The target is a response regulator from Streptomyces. The site combines a proline-rich stretch near its N-terminus, neighboring strands and loops, and acidic residues on the adjacent helices.

Target sequence: MTAPLVPPAVPGGPLRVLICDDNTMLRTALGDVIEAQPDLVLAGSAADAAEAIRLATVERPHVVVLDVRFPGGGPYTAEQILRAVPGARVLAFSAYGDQGPRSEMAAVGVAGYLVKGITNAQLLAEVRALGAQAFRAT

Starting nanobody: DVQLQESGGGLVQAGGSLRLSCAASGSVSRFLAMGWWRQAPGKEREFVARINRRGKILLADSVKGRFTISIDSAENTLALQMNRLKPEDTAVYYCFALDPPYYWGQGTQVTVSS

Residues are numbered sequentially along each chain, not by an antibody scheme. Every structure and binding effect here comes from computational prediction, not from experiment. Each variant is built on and compared with the incumbent, the best design so far. Swapped residues always belong to the binder, and the partners they touch to the target.

The first variant is Ala33Glu + Asn52Val + Tyr102Ala. Ala33 in CDR1 grazes target Val41, Asn52 in CDR2 hydrogen-bonds to Glu35, and Tyr102 in CDR3 lies along Gly12, Gly13 and Pro14, hydrogen-bonding to Arg16 and the Pro14 backbone. The modelled interaction gets much weaker, with no reliable placement of the binder. Lost hydrogen bonds or a charge beside Val41 could be responsible, but the swaps cannot be separated.

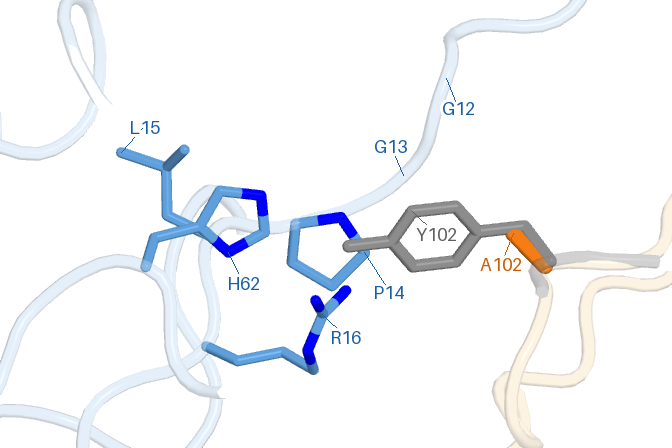
Tyr102Ala laid onto the earlier pose near target Gly12 to Arg16 and His62, with the old side chain gray, the new one orange and target residues blue. The close-ups each come from a single predicted structure, whose polar contacts are dashed; the description keeps to bonds found in a majority of the models.

Leu32Gly changes a CDR1 residue that rests against target Arg16, Val41 and Ala43. This is expected to reduce affinity, and the pose becomes uncertain. Glycine probably leaves this largely nonpolar patch unfilled.

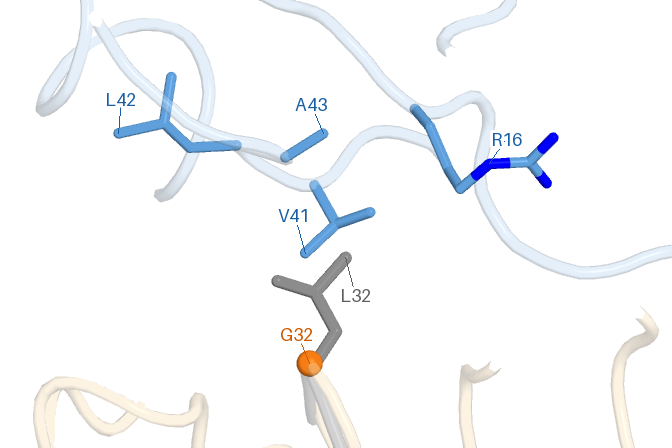
Leu32Gly beside target Arg16, Val41, Leu42 and Ala43.

Asn52Leu replaces only the amide that bonds to target Glu35. Predicted affinity falls sharply, and no dependable pose emerges. Leucine is similar in size but cannot donate a side-chain hydrogen bond, so the carboxylate likely needs a polar partner here.

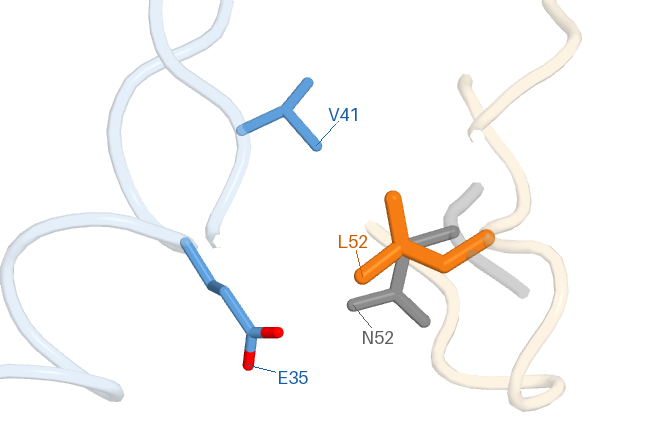
Asn52Leu with target Glu35 and Val41.

Arg50Leu + Arg54Ile + Leu58Gln alters CDR2. Arg50 forms a salt bridge with target Glu35 and hydrogen-bonds to the backbone of Glu35, Gln37, Pro38 and Leu40. Arg54 brushes Glu35 and Leu42, while Leu58 leans on Ala36 and Pro38. The combination is expected to reduce affinity greatly, and the binder has no settled position. Losing the Arg50 network is a plausible cause, though it is not isolated here.

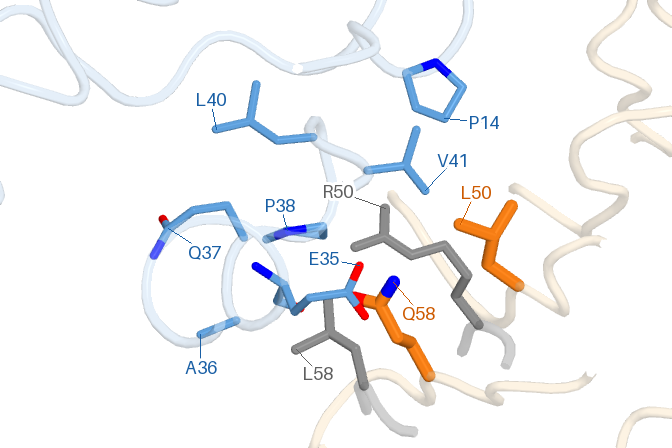
Arg50Leu and Leu58Gln around target Glu35 to Pro38, Leu40 and Val41.

Asp99Ser changes a CDR3 residue with no lasting hold on the target. The modelled interaction gets stronger, and this variant becomes the incumbent. Ser99 makes no regular contact either, but binder Tyr102 now also presses against target Arg16. The benefit may be indirect, through loop shape or the removal of negative charge facing an acidic site.

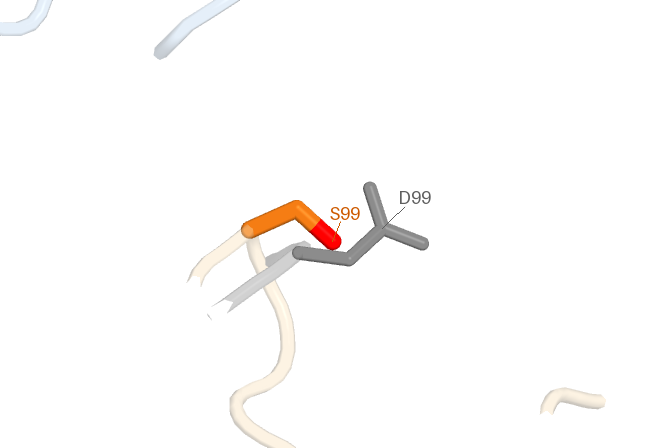
Asp99Ser, with no target residue close enough to draw.

Next door, Pro100Ser replaces a ring that sits against target Arg16. Predicted affinity is essentially unchanged, and the incumbent stays. Serine only skims Arg16 and Arg60, so the proline contact seems to matter little in this background.

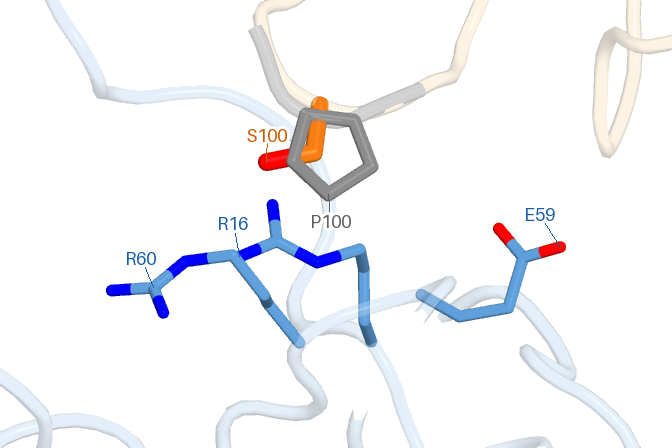
Pro100Ser near target Arg16, Glu59 and Arg60.

Arg54Asp reverses the charge of a residue in only light contact with target Glu35 and Leu42. The modelled interaction becomes far weaker, without a trustworthy pose. So slight a contact hardly explains that, but repulsion between the new carboxylate and Glu35 could.

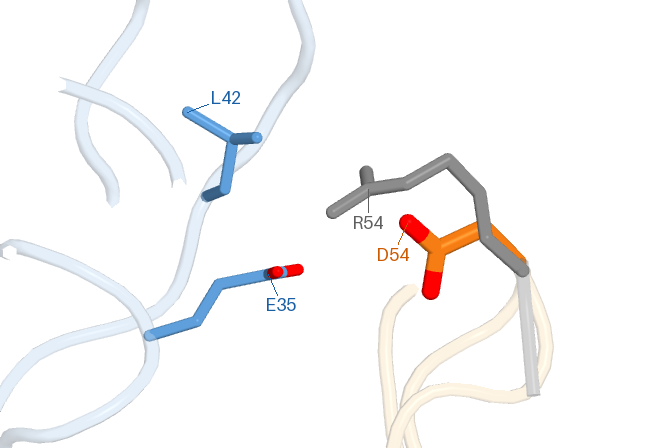
Arg54Asp with target Glu35 and Leu42.

Arg50Asp swaps out the side chain that bridges to target Glu35 and bonds to the backbone from there to Leu40. A large loss of affinity is expected, and the docking is unresolved. Aspartate is short, cannot donate to backbone carbonyls and probably repels Glu35.

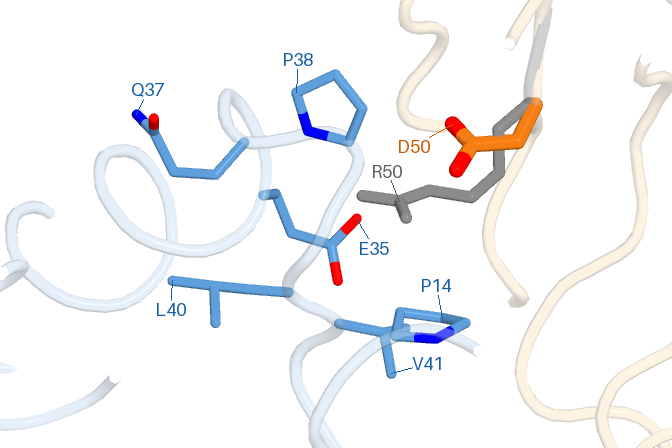
Arg50Asp laid onto the earlier pose, by target Glu35, Gln37, Pro38 and Leu40.

Asn52Tyr + Pro100Trp + Tyr102Trp enlarges the partner of target Glu35, the proline against Arg16, and the tyrosine spanning Gly13, Pro14 and Arg16. The modelled interaction weakens greatly, leaving no credible arrangement. Crowding is possible, although losing Asn52 may be enough, as the leucine swap suggests.

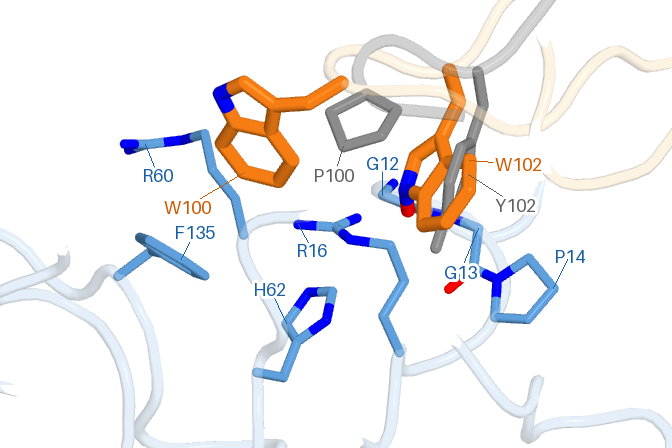
Pro100Trp and Tyr102Trp near target Gly12 to Pro14, Arg16, Arg60 and His62.

Leu32Tyr puts an aromatic ring where leucine meets target Arg16, Val41 and Ala43. It is expected to reduce affinity severely, and the pose is again doubtful. The space seems too tight for tyrosine.

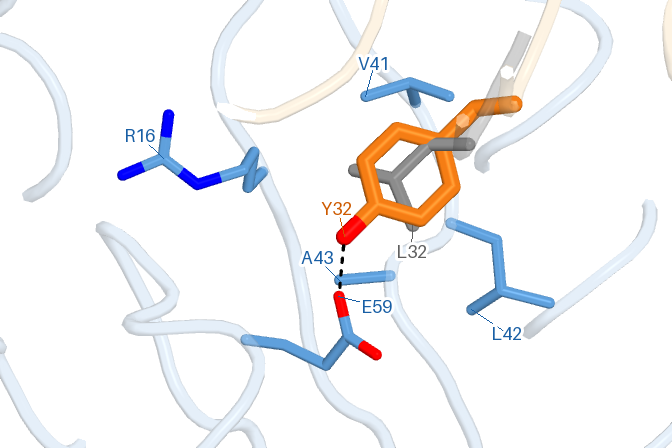
Leu32Tyr among target Arg16, Val41, Leu42, Ala43 and Glu59.

Leu32Ile offers the same patch an isomer of leucine. The modelled interaction gets weaker. Isoleucine keeps the old partners and adds Glu59. Elsewhere, binder Leu98 reaches target Arg16 and binder Trp104 reaches Pro8, while Tyr102 no longer lies against Arg16. The contacts do not explain the loss, but branching nearer the backbone may fit less well.

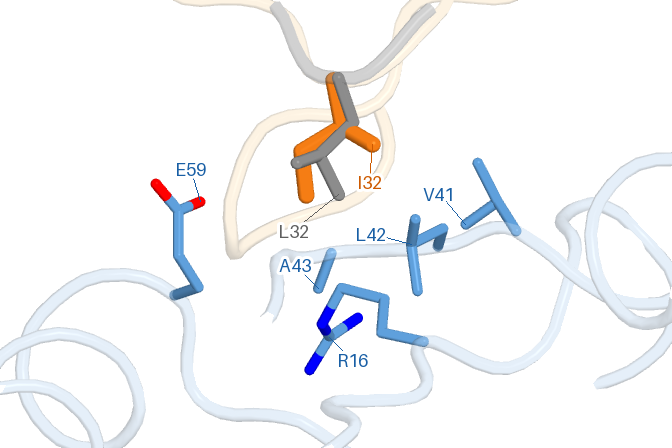
Leu32Ile with target Arg16, Val41, Leu42, Ala43 and Glu59.

Phe96Tyr adds a hydroxyl to a CDR3 residue that does not consistently reach the target. The swap is expected to enhance affinity and joins Ser99 in the incumbent. Tyr96 gains no persistent contact, so the reason is unclear.

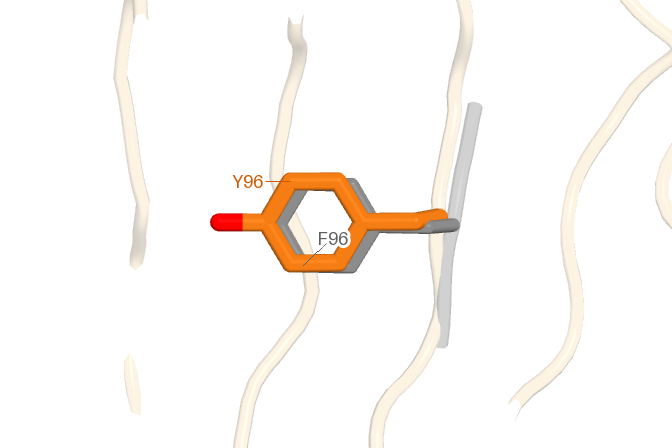
Phe96Tyr, with no target residue within drawing range.

Pro100Ser returns in the Tyr96 background, where the proline touches both target Arg16 and Arg60. This time predicted affinity drops. Serine retains only Arg60, although the backbone of binder Ser99 gains a hydrogen bond to Arg16. Proline's packing or stiffness may count for more in this setting, so a neutral swap need not stay neutral.

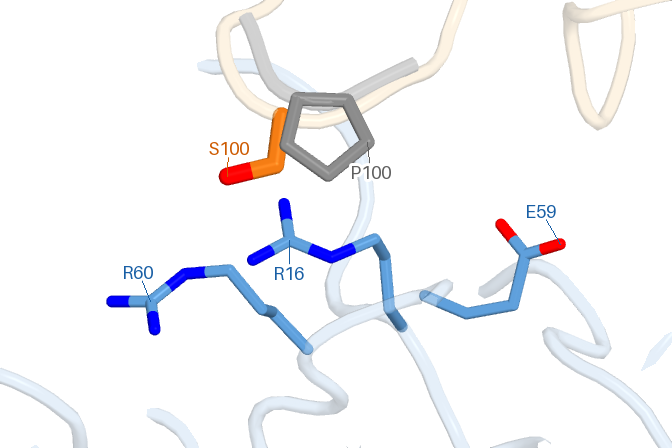
Pro100Ser in the Tyr96 background, by target Arg16, Glu59 and Arg60.

Lys56Arg + Leu98Val + Ser99Gly spans CDR2 and CDR3. Lys56 forms a salt bridge with target Asp32, Leu98 contacts Pro14 and Val41, and Ser99 stays clear of the target. The modelled interaction strengthens, and all three swaps are carried forward. Arg56 keeps the bridge and lies against Asp32 and Glu35, Val98 meets Pro14 and Arg16, and Gly99 grazes Arg16. Binder Tyr96 now reaches Pro14, while Tyr102 moves off Arg16 and hydrogen-bonds to target His62. Smaller residues may let CDR3 settle better, but no single swap can be credited.

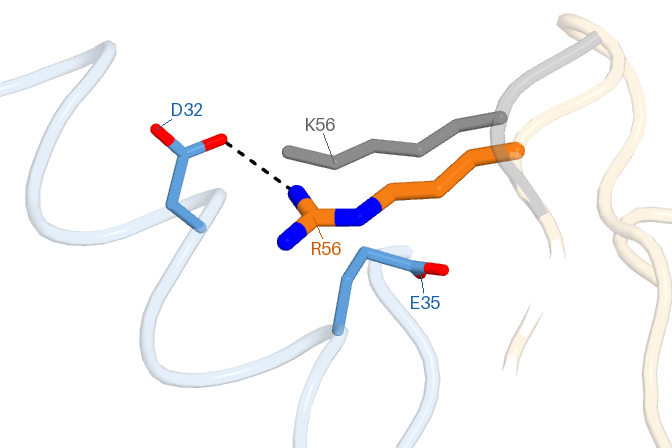
Lys56Arg with target Asp32 and Glu35.

Tyr102Thr removes the ring that covers target Gly12, Gly13 and Pro14 and bonds to His62 and the Pro14 backbone. This is expected to enhance affinity, and the variant takes over as incumbent. Threonine touches only Gly13, so added contacts cannot explain the gain. A compact side chain may suit the remodelled loop better.

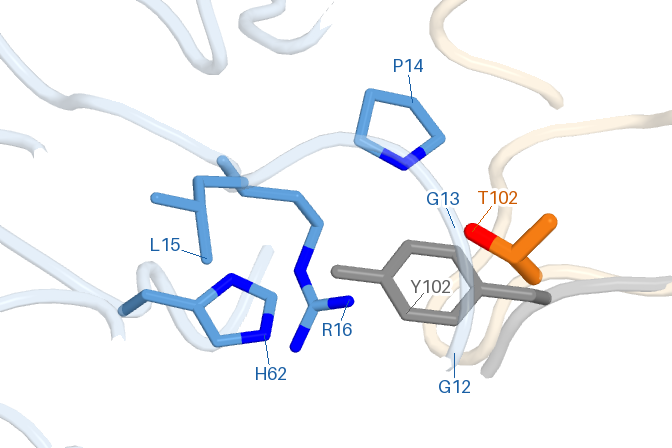
Tyr102Thr alongside target Gly12 to Arg16 and His62.

Arg56Lys reverts the residue that pairs with target Asp32 and rests on Glu35. The modelled interaction is about as strong as before, and Arg56 stays. Lysine preserves the salt bridge without the Glu35 contact. Either cation seems adequate, which suggests that the earlier three-swap gain came mainly from CDR3.

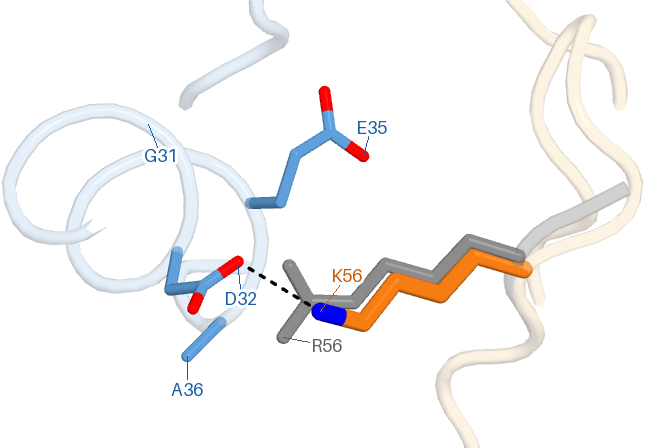
Arg56Lys near target Gly31, Asp32, Glu35 and Ala36.

In Arg30Lys + Leu58Gly + Thr102Ser, Arg30 of CDR1 has no regular partner, Leu58 covers target Ala36 and Pro38, and Thr102 meets Gly13. Predicted affinity falls steeply. Lys30 and Gly58 make no lasting contact, and Ser102 just skims Gly12. Binder Val98 trades Arg16 for Val41, while framework Trp37 and Arg45 pick up target Pro38 and the Ala9 backbone. Stripping the nonpolar cover from Ala36 and Pro38 is a likely contributor, though untested alone.

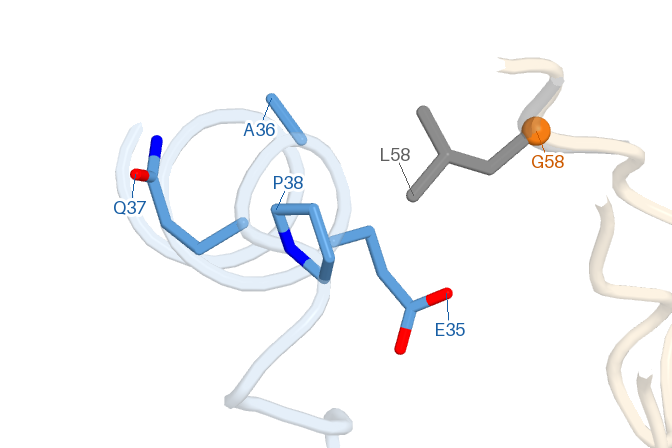
Leu58Gly opposite target Glu35, Ala36, Gln37 and Pro38.

Arg30Gln + Leu32Asn + Arg50Gly changes the uninvolved Arg30, the leucine against target Arg16, Val41, Ala43 and Glu59, and the arginine bonded to Glu35 and the nearby backbone. The modelled interaction gets far weaker. Gln30 and Gly50 hold nothing, Asn32 hydrogen-bonds to the Leu42 backbone, and the binder shifts. Its Phe47 slides from target Pro38 to Gly12, Gly13 and Pro14, its Asn52 loses Glu35, and its Arg53 loses a salt bridge with Glu59. Leu32 and Arg50 probably help fix the orientation together.

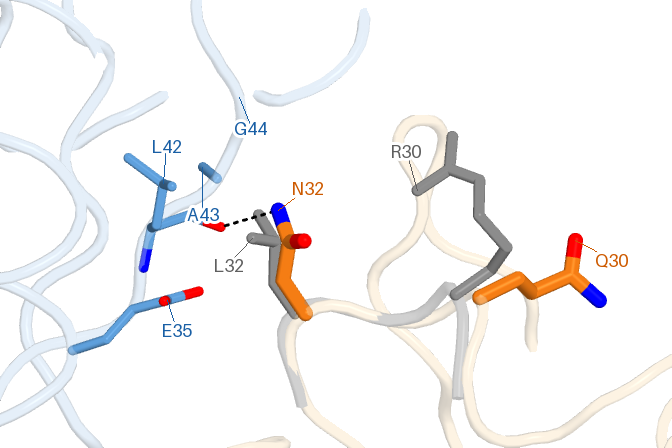
Leu32Asn and Arg30Gln, with the old binder laid onto the new pose, near target Glu35, Leu42, Ala43 and Gly44.

The best design overall differs from the start by Lys56Arg + Phe96Tyr + Leu98Val + Asp99Gly + Tyr102Thr. It is expected to enhance affinity greatly over the starting nanobody, and its interface is predicted with confidence.

Final sequence: DVQLQESGGGLVQAGGSLRLSCAASGSVSRFLAMGWWRQAPGKEREFVARINRRGRILLADSVKGRFTISIDSAENTLALQMNRLKPEDTAVYYCYAVGPPTYWGQGTQVTVSS

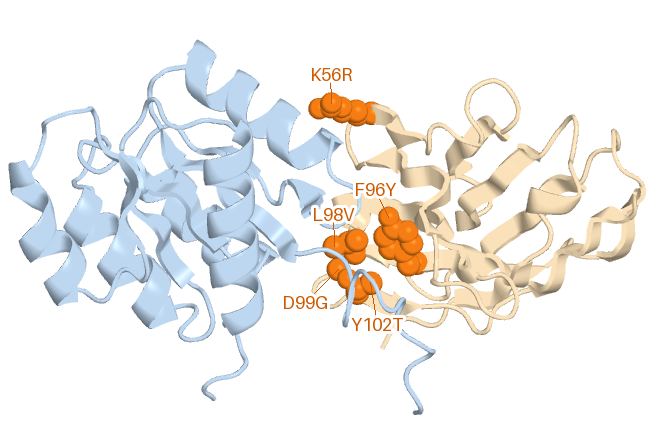
The final complex, with the target pale blue, the binder pale orange and side chains that differ from the start as orange spheres.

The predictions favor a binder whose CDR2 meets the target's acidic residues with cations and hydrogen-bond donors. That means Arg50 for Glu35 and the adjoining backbone, Asn52 for Glu35, Arg53 for Glu59, and arginine or lysine at 56 for Asp32. Nonpolar contacts complete the core, with Leu32 against target Arg16, Val41 and Ala43, and Leu58 and framework Phe47 over Pro38. Binder Trp37 and Arg45 also rest on target Val10 and Val6, though neither was varied.

The room for predicted improvement lies in CDR3, facing target Gly13, Pro14 and Arg16. There the models favor Tyr96, a retained Pro100 and compact, uncharged residues: Val98 with Gly99, and Thr102. They argue against acids at 50 or 54, hydrophobic or bulky replacements for Asn52, and smaller, larger or differently branched side chains at 32. With less certainty, they also discourage giving up Leu58 or loading CDR3 with tryptophans.